Designing a minibinder against Immunity protein 42

The target is Immunity protein 42 from Bacillales, possibly a single domain of it. The site takes in a strand near its C-terminus and a neighbouring stretch of lysines and aromatic residues. Every structure and binding outcome here comes from prediction, and nothing has been measured.

Target sequence: METGKLIIWEPLKENPFDRFKVQMNLVSLQYDGEDFVLIFTAFNSEEKFKFIYKQYDFSFYAIRHFRILKEWTRGDIEFLIGKLREERDSAGLQKFPYDPTFYKIENSSFKSWYKNIDLSLPTSEDSQLEHHLYIASDYFIDVLSENQPIICIDHTNR

Starting binder, 78 residues: MSVELEDDGDTVKVYYTDRDGDTHTLVVAGSEVLNLADDEIFRFGREVPEEVADEDDLDEAAELFEEAARELKAANAQ

In silico complex, binder last:
């Protein structure tokens, strides 16, 4: 059960789609033991958003771990979304017409669990391991990574 | 072909225009470009263009990516 705090992640600040008005669909998840790649499309769009975690060094993996689950199994995330909405309402912020797709999780219980089983990770607070959460239409994807993804926006307009 | 970088502070936007005139946009963490040592810039030129450039163009794209990164680092150092 995830118990961390959702932080909205805005990697696409100048995205032509308003990030608060669009929930994306997962097109593919690819992991061949080297790069880890997520491809999304915005609703009613052929524009693809590709999130690439590169393998920096062949001695390390591109990501430490990931999890993909159907949305109806993630009642824990739905609860945290509710808390985020309450915090935003209390701060007088604009309501979301659609829940955002991209998050980071502070004080992630998923990250804490992984750090307890992977003895190769440093135990210090200086660890660069982050929990990235992707809320797509039918799937919730959790990624544990020490690196930020490269984000490729594929435009097909000529 | 051309490459243009735009420094947004926390991120760097990469605009790659291929031989067909199509523009590809990537966003990378600013630290992945601005903090690379001079002898590490070739990694940016090897890793990033693989995601957007055709295989036949990779060597030329890599050179453009490296030169653009050097120019951005030089501009930010002043």
């Amino acid at each position: 059960m995830e118990t961390g705090k959702l932080i909205i992640w805005e990697p696409l600040k100048e995205n032509p789609f308003d990030r608060f008005k669009v929930q994306m669909n997962l097109v593919s998840l690819q992991y061949d033991g080297e790069d880890f790649v997520l491809i999304f499309t915005a609703f009613n769009s052929e524009e693809k958003f590709k999130f690439i975690y590169k393998q920096y060094d062949f001695s390390f993996y591109a990501i430490r771990h990931f999890r993909i689950l159907k949305e109806w199994t993630r009642g824990d995330i739905e609860f945290l979304i509710g808390k985020l909405r309450e915090e935003r309402d209390s701060a007088g912020l604009q309501k979301f017409p659609y829940d955002p797709t991209f998050y980071k999780i502070e004080n992630s219980s998923f990250k804490s669990w992984y750090k307890n089983i992977d003895l190769s990770l440093p135990t210090s607070e200086d660890s660069q391991l982050e929990h990235h959460l992707y809320i797509a239409s039918d799937y919730f994807i959790d990624v544990l990574s020490e690196n930020q993804p490269i984000i490729c926006i594929d435009h097909t307009n000529r | 072909m051309s490459v243009e970088l735009e420094d947004d502070g926390d991120t760097v936007k990469v605009y790659y225009t291929d031989r067909d005139g199509d523009t590809h946009t990537l966003v990378v963490a600013g630290s992945e470009v601005l903090n690379l040592a001079d002898d590490e810039i070739f990694r940016f030129g090897r890793e990033v263009p693989e995601e957007v450039a055709d295989e036949d163009d990779l060597d030329e794209a890599a050179e453009l990516f490296e030169e653009a990164a050097r120019e951005l680092k030089a501009a930010n150092a002043q």

At the start, the binder's third strand pairs with the target: Thr25 and Val27 make backbone hydrogen bonds to target Ile153 and Ile151, while binder Leu26 rests on target Cys152. The binder's second helix lies along target Ile52, Lys54 and Tyr56. A script picks the mutations, which are always in the binder, and each round builds on the best design so far.

Round 1. The Leu26Val, Arg43Lys variant is predicted to bind about as tightly as the starting design. The smaller valine in the third strand still reaches target Cys152. In the second helix, Lys43 gives up the arginine's contact with target Tyr56, while binder Glu51 picks one up with Cys152. Neither original side chain seems indispensable here, and the starting design stays.

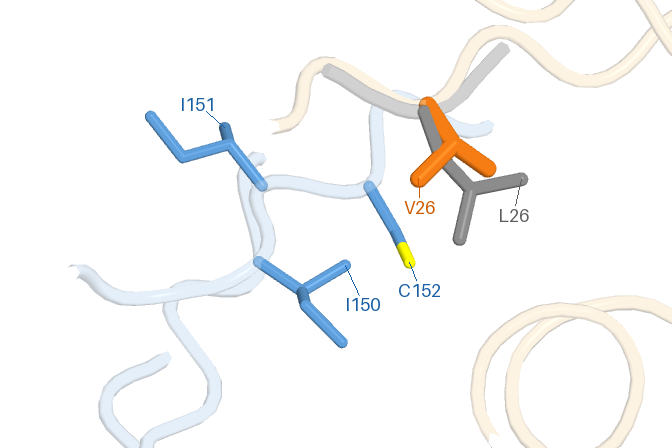
Leu26Val beside target Ile150, Ile151 and Cys152, with the old side chain gray, the new one orange and target residues blue. Each close-up shows one of several predicted models, with close polar atoms joined by dashes; the description keeps to bonds found in a majority of the models.

Round 2. The Thr25Ile, Glu32Gly, Glu47Gln variant, set against the starting design, is a weaker predicted binder. It cannot be placed reliably, so its contacts are unknown. Thr25 paired with target Ile153 through its backbone, Glu47 lay against target Lys54, and Glu32 had no lasting contact. Glycine could loosen the first helix, but the three effects cannot be separated. None is kept.

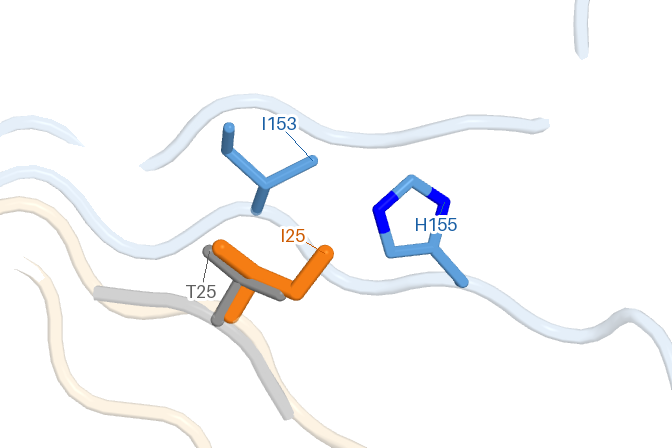
Thr25Ile near target Ile153 and His155, with the variant laid onto the earlier design's pose.

Round 3. The Leu26Phe variant, compared with the starting design, is predicted to bind more weakly. Leucine sat against target Cys152, and with phenylalanine no dependable binding arrangement emerges. Since valine was tolerated, the likely problem is a bulky, rigid ring where the two strands meet. Leu26 stays.

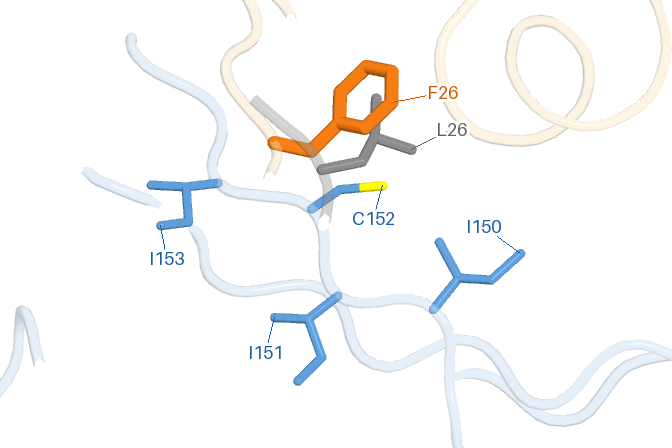
Leu26Phe with target Ile150, Ile151, Cys152 and Ile153.

Round 4. Lys13Arg with Glu51Gln makes for a worse predicted binder. Its position on the target is uncertain. Binder Lys13, in the second strand, only grazed target Glu14. Binder Glu51 lay on target Ile52 and formed a salt bridge with Lys54, though it was also close to the like-charged Asp35. Losing that bridge is a plausible cause, but is not tested separately. Both are dropped.

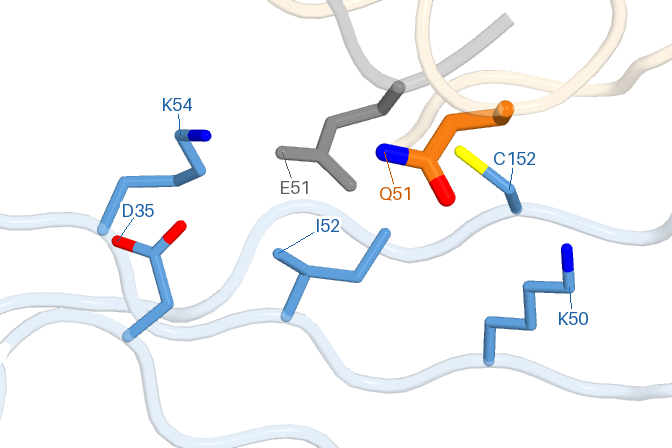
Glu51Gln among target Asp35, Lys50, Ile52, Lys54 and Cys152.

Round 5. With Glu47Ala, the complex is predicted to hold together more tightly than the starting one. The glutamate, in the second helix, touched target Lys54 without forming a salt bridge. Alanine keeps that contact and adds Tyr56. A small, helix-friendly side chain probably lets the helix settle against the tyrosine ring and the lysine's hydrocarbon stem. This becomes the best design so far.

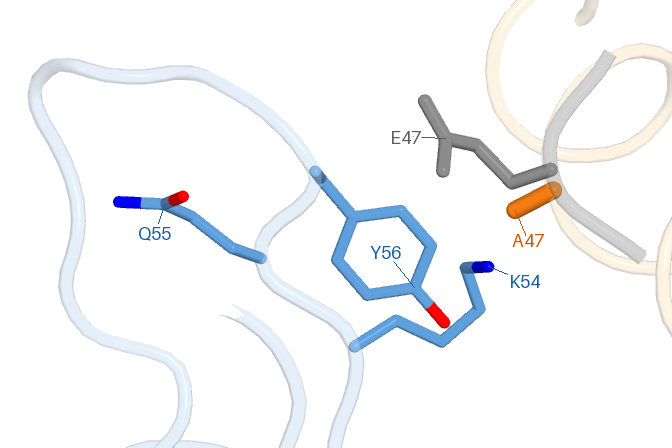
Glu47Ala facing target Lys54, Gln55 and Tyr56.

Round 6. The Asp8Glu, Glu32Gln, Pro49Leu variant is predicted to bind far more tightly than the best design so far. Loop residue 8 still touches target Lys13, and residue 32, which rested on target Tyr56, now only brushes it and Gln148. Residue 49 has no lasting contact either way. Elsewhere, binder Lys13 forms a salt bridge with target Glu14, and binder Glu40 and Arg43 reach target Phe58. Removing a proline may regularize the second helix, though no single mutation can be credited. All three carry forward.

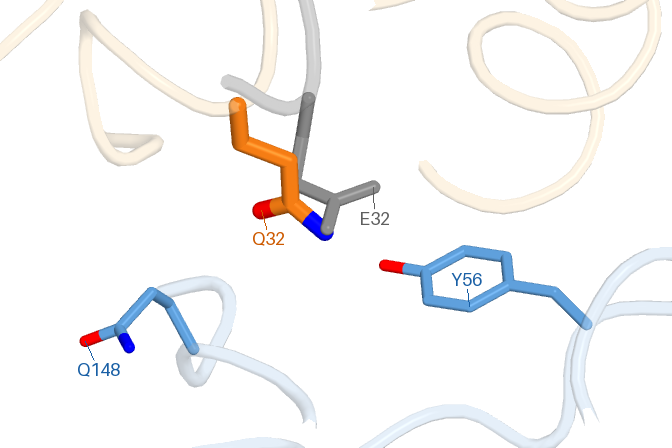
Glu32Gln near target Tyr56 and Gln148.

Round 7. The Thr11Ile, Val27Ile, Phe44Tyr variant is a stronger predicted binder than the best design so far. Ile11, in the second strand, adds target Lys13 to its contact with Pro11. Ile27 keeps its backbone bond to target Ile151 and now reaches Leu12. Tyr44 meets target Tyr56 and Phe58, as phenylalanine did. Fuller nonpolar coverage of the target's N-terminal loop may be the benefit, even though the salt bridge to target Glu14 goes. All three are kept.

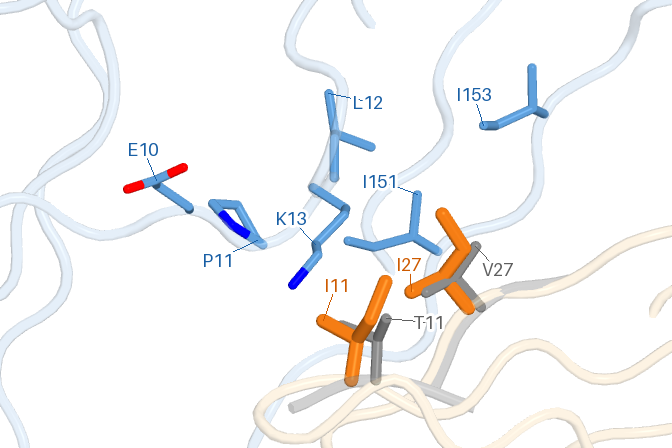
Val27Ile and Thr11Ile with target Pro11, Leu12, Lys13 and Ile151.

Round 8. The Glu8Trp, Val28Asp variant is expected to bind far more weakly than the best design so far. No reliable complex is found. Glu8 had a backbone hydrogen bond to target Lys13, and Val28, in the third strand, sat against target Ile150. Aspartate suits strands poorly and would put a charge on that greasy patch, though tryptophan may contribute too. Neither is kept.

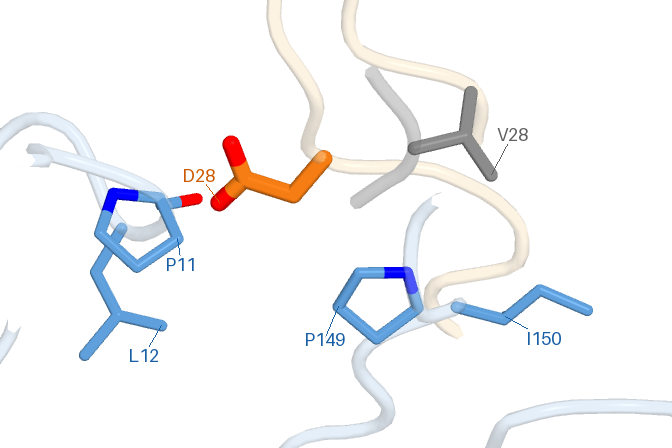
Val28Asp near target Pro149 and Ile150, with the variant laid onto the earlier design's pose.

Round 9. Val28Trp, Arg43His and Val48Met together make for a far worse predicted binder. Trp28 loses valine's contact with target Ile150, although Met48 in the second helix preserves its own. His43 touches target Tyr56 but gives up arginine's contacts with Asp57 and Phe58, salt bridge included. A new bridge from binder Asp10 to target Lys13 apparently cannot compensate. The set is discarded.

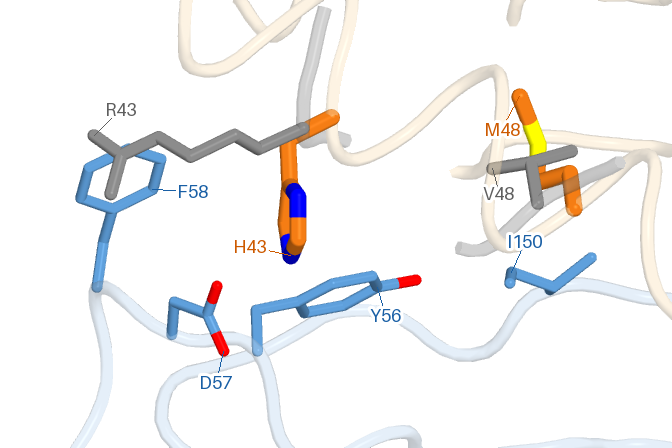
Arg43His and Val48Met with target Tyr56, Asp57, Phe58 and Ile150.

Round 10. With Glu40Ile, Tyr44Phe and Glu51Lys, the modelled complex binds far less tightly than the best design so far. Its geometry is too uncertain to read. Among these second-helix residues, Glu40 touched target Phe58, Tyr44 touched Tyr56 and Phe58, and Glu51 bridged to target Lys50 and Lys54. Putting lysine between those lysines is the obvious suspect, though unproven. All three are dropped.

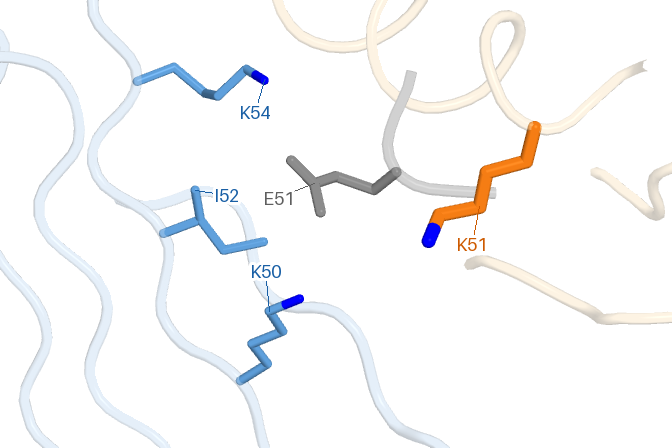
Glu51Lys beside target Lys50, Ile52 and Lys54, with the variant laid onto the earlier design's pose.

Round 11. The Glu8Phe, Val28Lys, Glu50Arg variant is predicted to bind far less tightly than the best design so far. It has no trustworthy placement. Lys28 would bring a charge to target Ile150, and Arg50 would turn a salt bridge with target Lys54 into repulsion. Phe8 also alters the loop that bonded to target Lys13. Any of these could matter, and none carries forward.

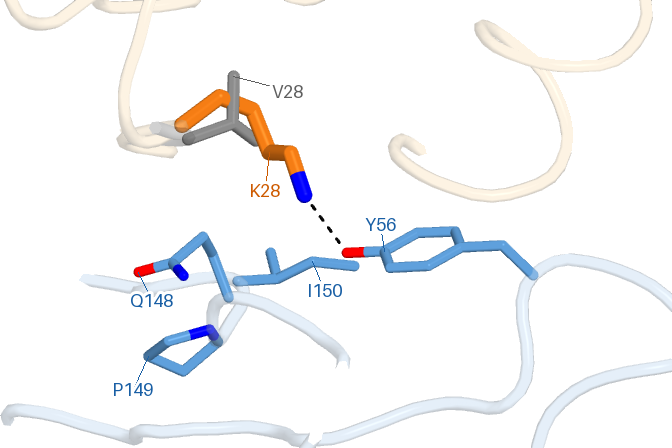
Val28Lys with target Tyr56, Gln148, Pro149 and Ile150.

Round 12. The Val28Trp, Leu36Trp, Arg43His variant, set against the best design so far, is a far weaker predicted binder. Here Trp28 touches target Tyr56 and Ile150, and loop residue 36 trades a glancing contact with Phe58 for one with Tyr56. His43 loses arginine's hold on target Asp57 and Phe58. Round 9 shares two of these mutations, which casts suspicion on that pair without separating them. The variant is set aside, despite its new aromatic contacts.

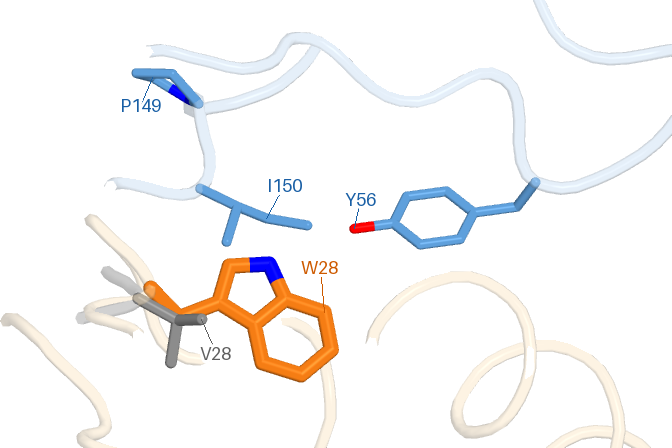
Val28Trp against target Tyr56, Pro149 and Ile150.

Round 13. The Ser31Gly variant is expected to bind far more weakly than the best design so far. Serine, in the first helix, only skimmed target Gln148, yet with glycine the binder docks differently. So slight a contact does not explain the loss. Glycine's flexibility may unsettle the helix and how it sits beside the pairing strand. Ser31 stays.

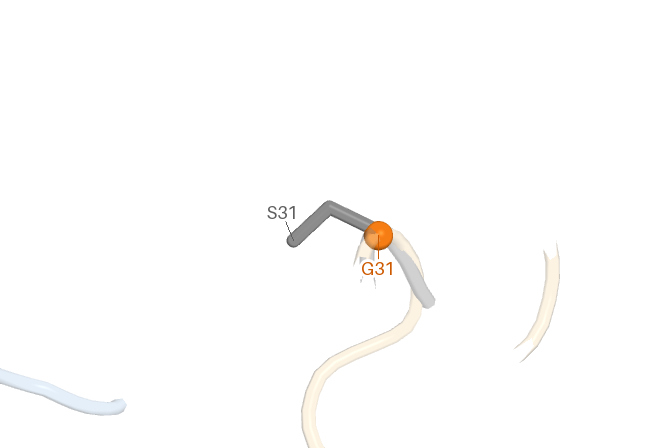
Ser31Gly, with the old binder laid onto the new pose and no target residue close enough to draw.

Round 14. Tyr44Leu makes for a worse predicted binder. Tyrosine spanned target Tyr56 and Phe58, while leucine reaches only Tyr56. Binder Glu40 also loses Phe58 and binder Val28 loses Ile150, although binder Ile27 gains a contact with Ile151. The broad ring seems to fill this aromatic patch and seat its neighbours better than leucine can. Tyr44 is retained.

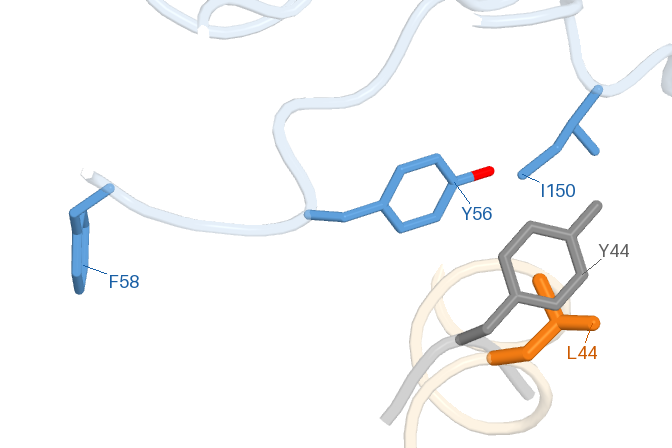
Tyr44Leu with target Tyr56, Phe58 and Ile150.

Round 15. With Glu8Ile, Ala47Lys and Glu51Lys, the complex is predicted to bind far less tightly than the best design so far. Ile8 touches target Lys13 without the earlier backbone bond. Lys47 keeps alanine's contacts and adds a hydrogen bond to the backbone of target Gln55. Lys51 bridges to target Asp35, but forfeits the bridges to Lys50 and Lys54 and sits close to Lys54's positive charge. Adding positive charge to this face probably costs more than the new bonds return. None is kept.

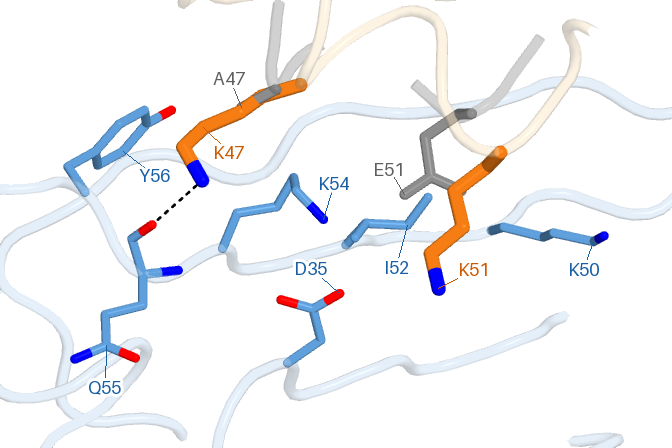
Ala47Lys and Glu51Lys among target Asp35, Lys50, Ile52, Lys54, Gln55 and Tyr56.

Round 16. The Gly30Leu, Arg43Glu variant is predicted to bind more tightly than the best design so far. Residue 30 makes no lasting target contact, but leucine may steady the first helix, where binder Gln32 now hydrogen bonds to target Asn147. Glu43 lies along target Tyr56, Asp57 and Phe58 and bonds to the backbone of Asp57. The gain comes despite swapping a salt bridge with Asp57 for like charges, and despite binder Glu51 losing its bridge to target Lys54. Both mutations carry forward, with the credit undivided.

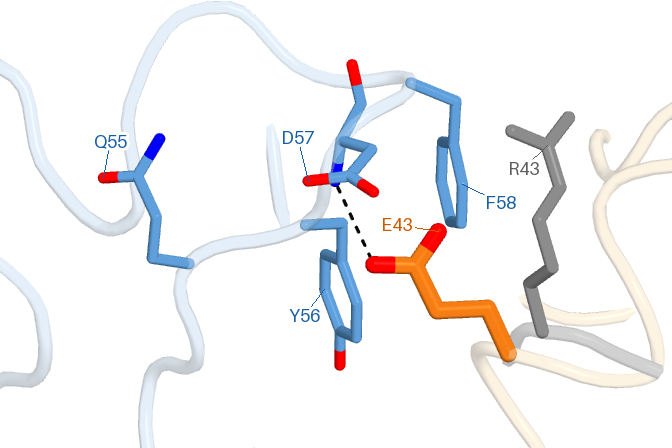
Arg43Glu along target Gln55, Tyr56, Asp57 and Phe58.

Round 17. The Ser31Tyr variant is predicted to be about equivalent to the best design so far. Tyrosine gives up serine's faint touch on target Gln148, and binder Glu8 loses its backbone bond to target Lys13. Tolerance of a large ring here supports the idea that glycine's problem was backbone flexibility. With nothing gained, Ser31 remains.

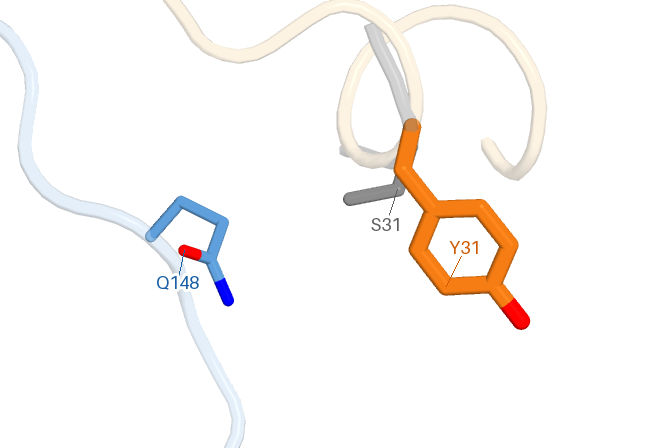
Ser31Tyr near target Gln148.

Round 18. The Ile27Leu, Glu43Arg, Tyr44Leu variant is expected to bind far more weakly than the best design so far. Leu27 keeps the strand pairing and adds contacts with target Ile151 and Ile153. Arg43 regains the salt bridge to target Asp57 but leaves Tyr56 and Phe58, while Leu44 still meets Tyr56. Binder Val28 and Gln32 lose target Ile150 and Asn147, respectively. Tyr44Leu was unfavorable alone and probably contributes here. All three are discarded.

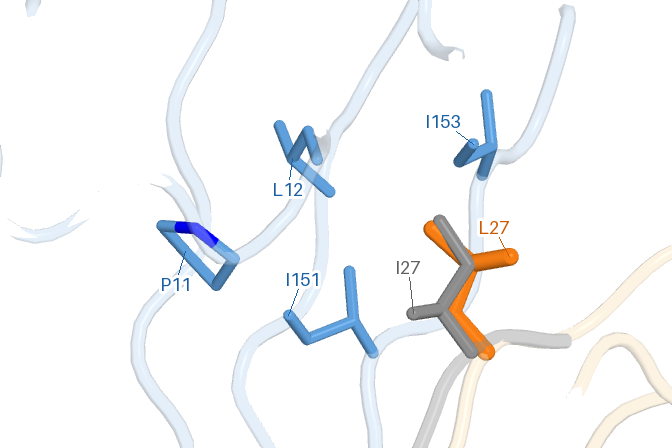
Ile27Leu with target Pro11, Leu12, Ile151 and Ile153.

Round 19. Tyr44Ala, Glu51Arg and Val52Gln make for a far worse predicted binder. The binder shifts on the target, and Ala44 only grazes target Tyr56. Arg51 leaves target Lys50 and Ile52 for Ile39, and Gln52 trades a faint contact with Cys152 for a hydrogen bond to Asp154. Binder Ile11 and Leu26 lose target Pro11 and Cys152. Removing the ring and reversing the charge plausibly unseat the second helix. None is kept.

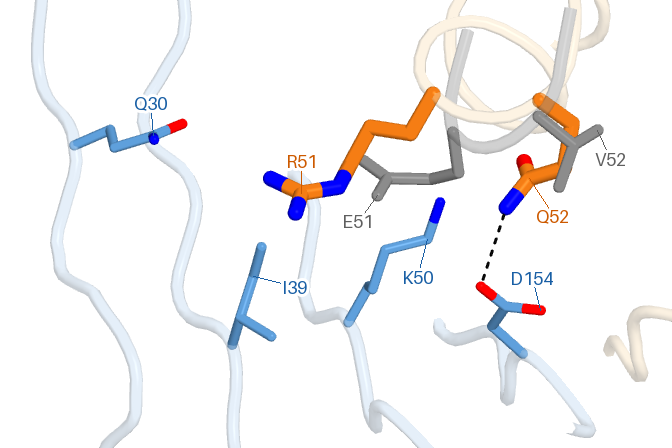
Glu51Arg and Val52Gln near target Gln30, Ile39, Lys50 and Asp154, with the old binder laid onto the new pose.

The best design overall comes from round 16. It carries Asp8Glu, Thr11Ile, Val27Ile, Gly30Leu, Glu32Gln, Arg43Glu, Phe44Tyr, Glu47Ala and Pro49Leu. It is predicted to bind far better than the starting design, with a confidently modelled interface.

Final sequence: MSVELEDEGDIVKVYYTDRDGDTHTLIVALSQVLNLADDEIFEYGRAVLEEVADEDDLDEAAELFEEAARELKAANAQ

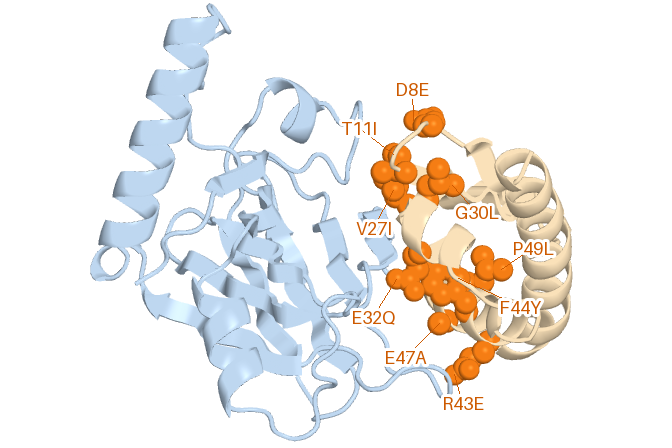
The whole final complex, with the target pale blue, the binder pale orange and the side chains that differ from the start as orange spheres.

So what does this target want? The predictions favor a binder strand paired with target Ile151 and lined with modest aliphatic side chains: Leu26 on Cys152, Ile27 on Leu12 and Val28 on Ile150. Binder Ile11 covers target Pro11 and Lys13, Val48 also meets Ile150, and polar Gln32 bonds to Asn147 and Gln148.

On the second helix, they favor an aromatic residue at 44 and a small alanine at 47 against target Tyr56, with binder Leu36, Glu40 and Glu43 around Phe58. Glutamates at 50 and 51 complement target Lys54 and Lys50. At 43, lying along the target's loop appears to matter more than pairing charges with Asp57.

The clearest things to avoid, each tested singly, are phenylalanine at 26, glycine at 31 and leucine at 44. Charged or bulky residues at 28 and replacements for Glu51 also fare poorly, though always alongside other mutations. Finally, two of the improving rounds replace a proline or glycine in a helix, which suggests that the predictions also favor firm helices behind the contacts.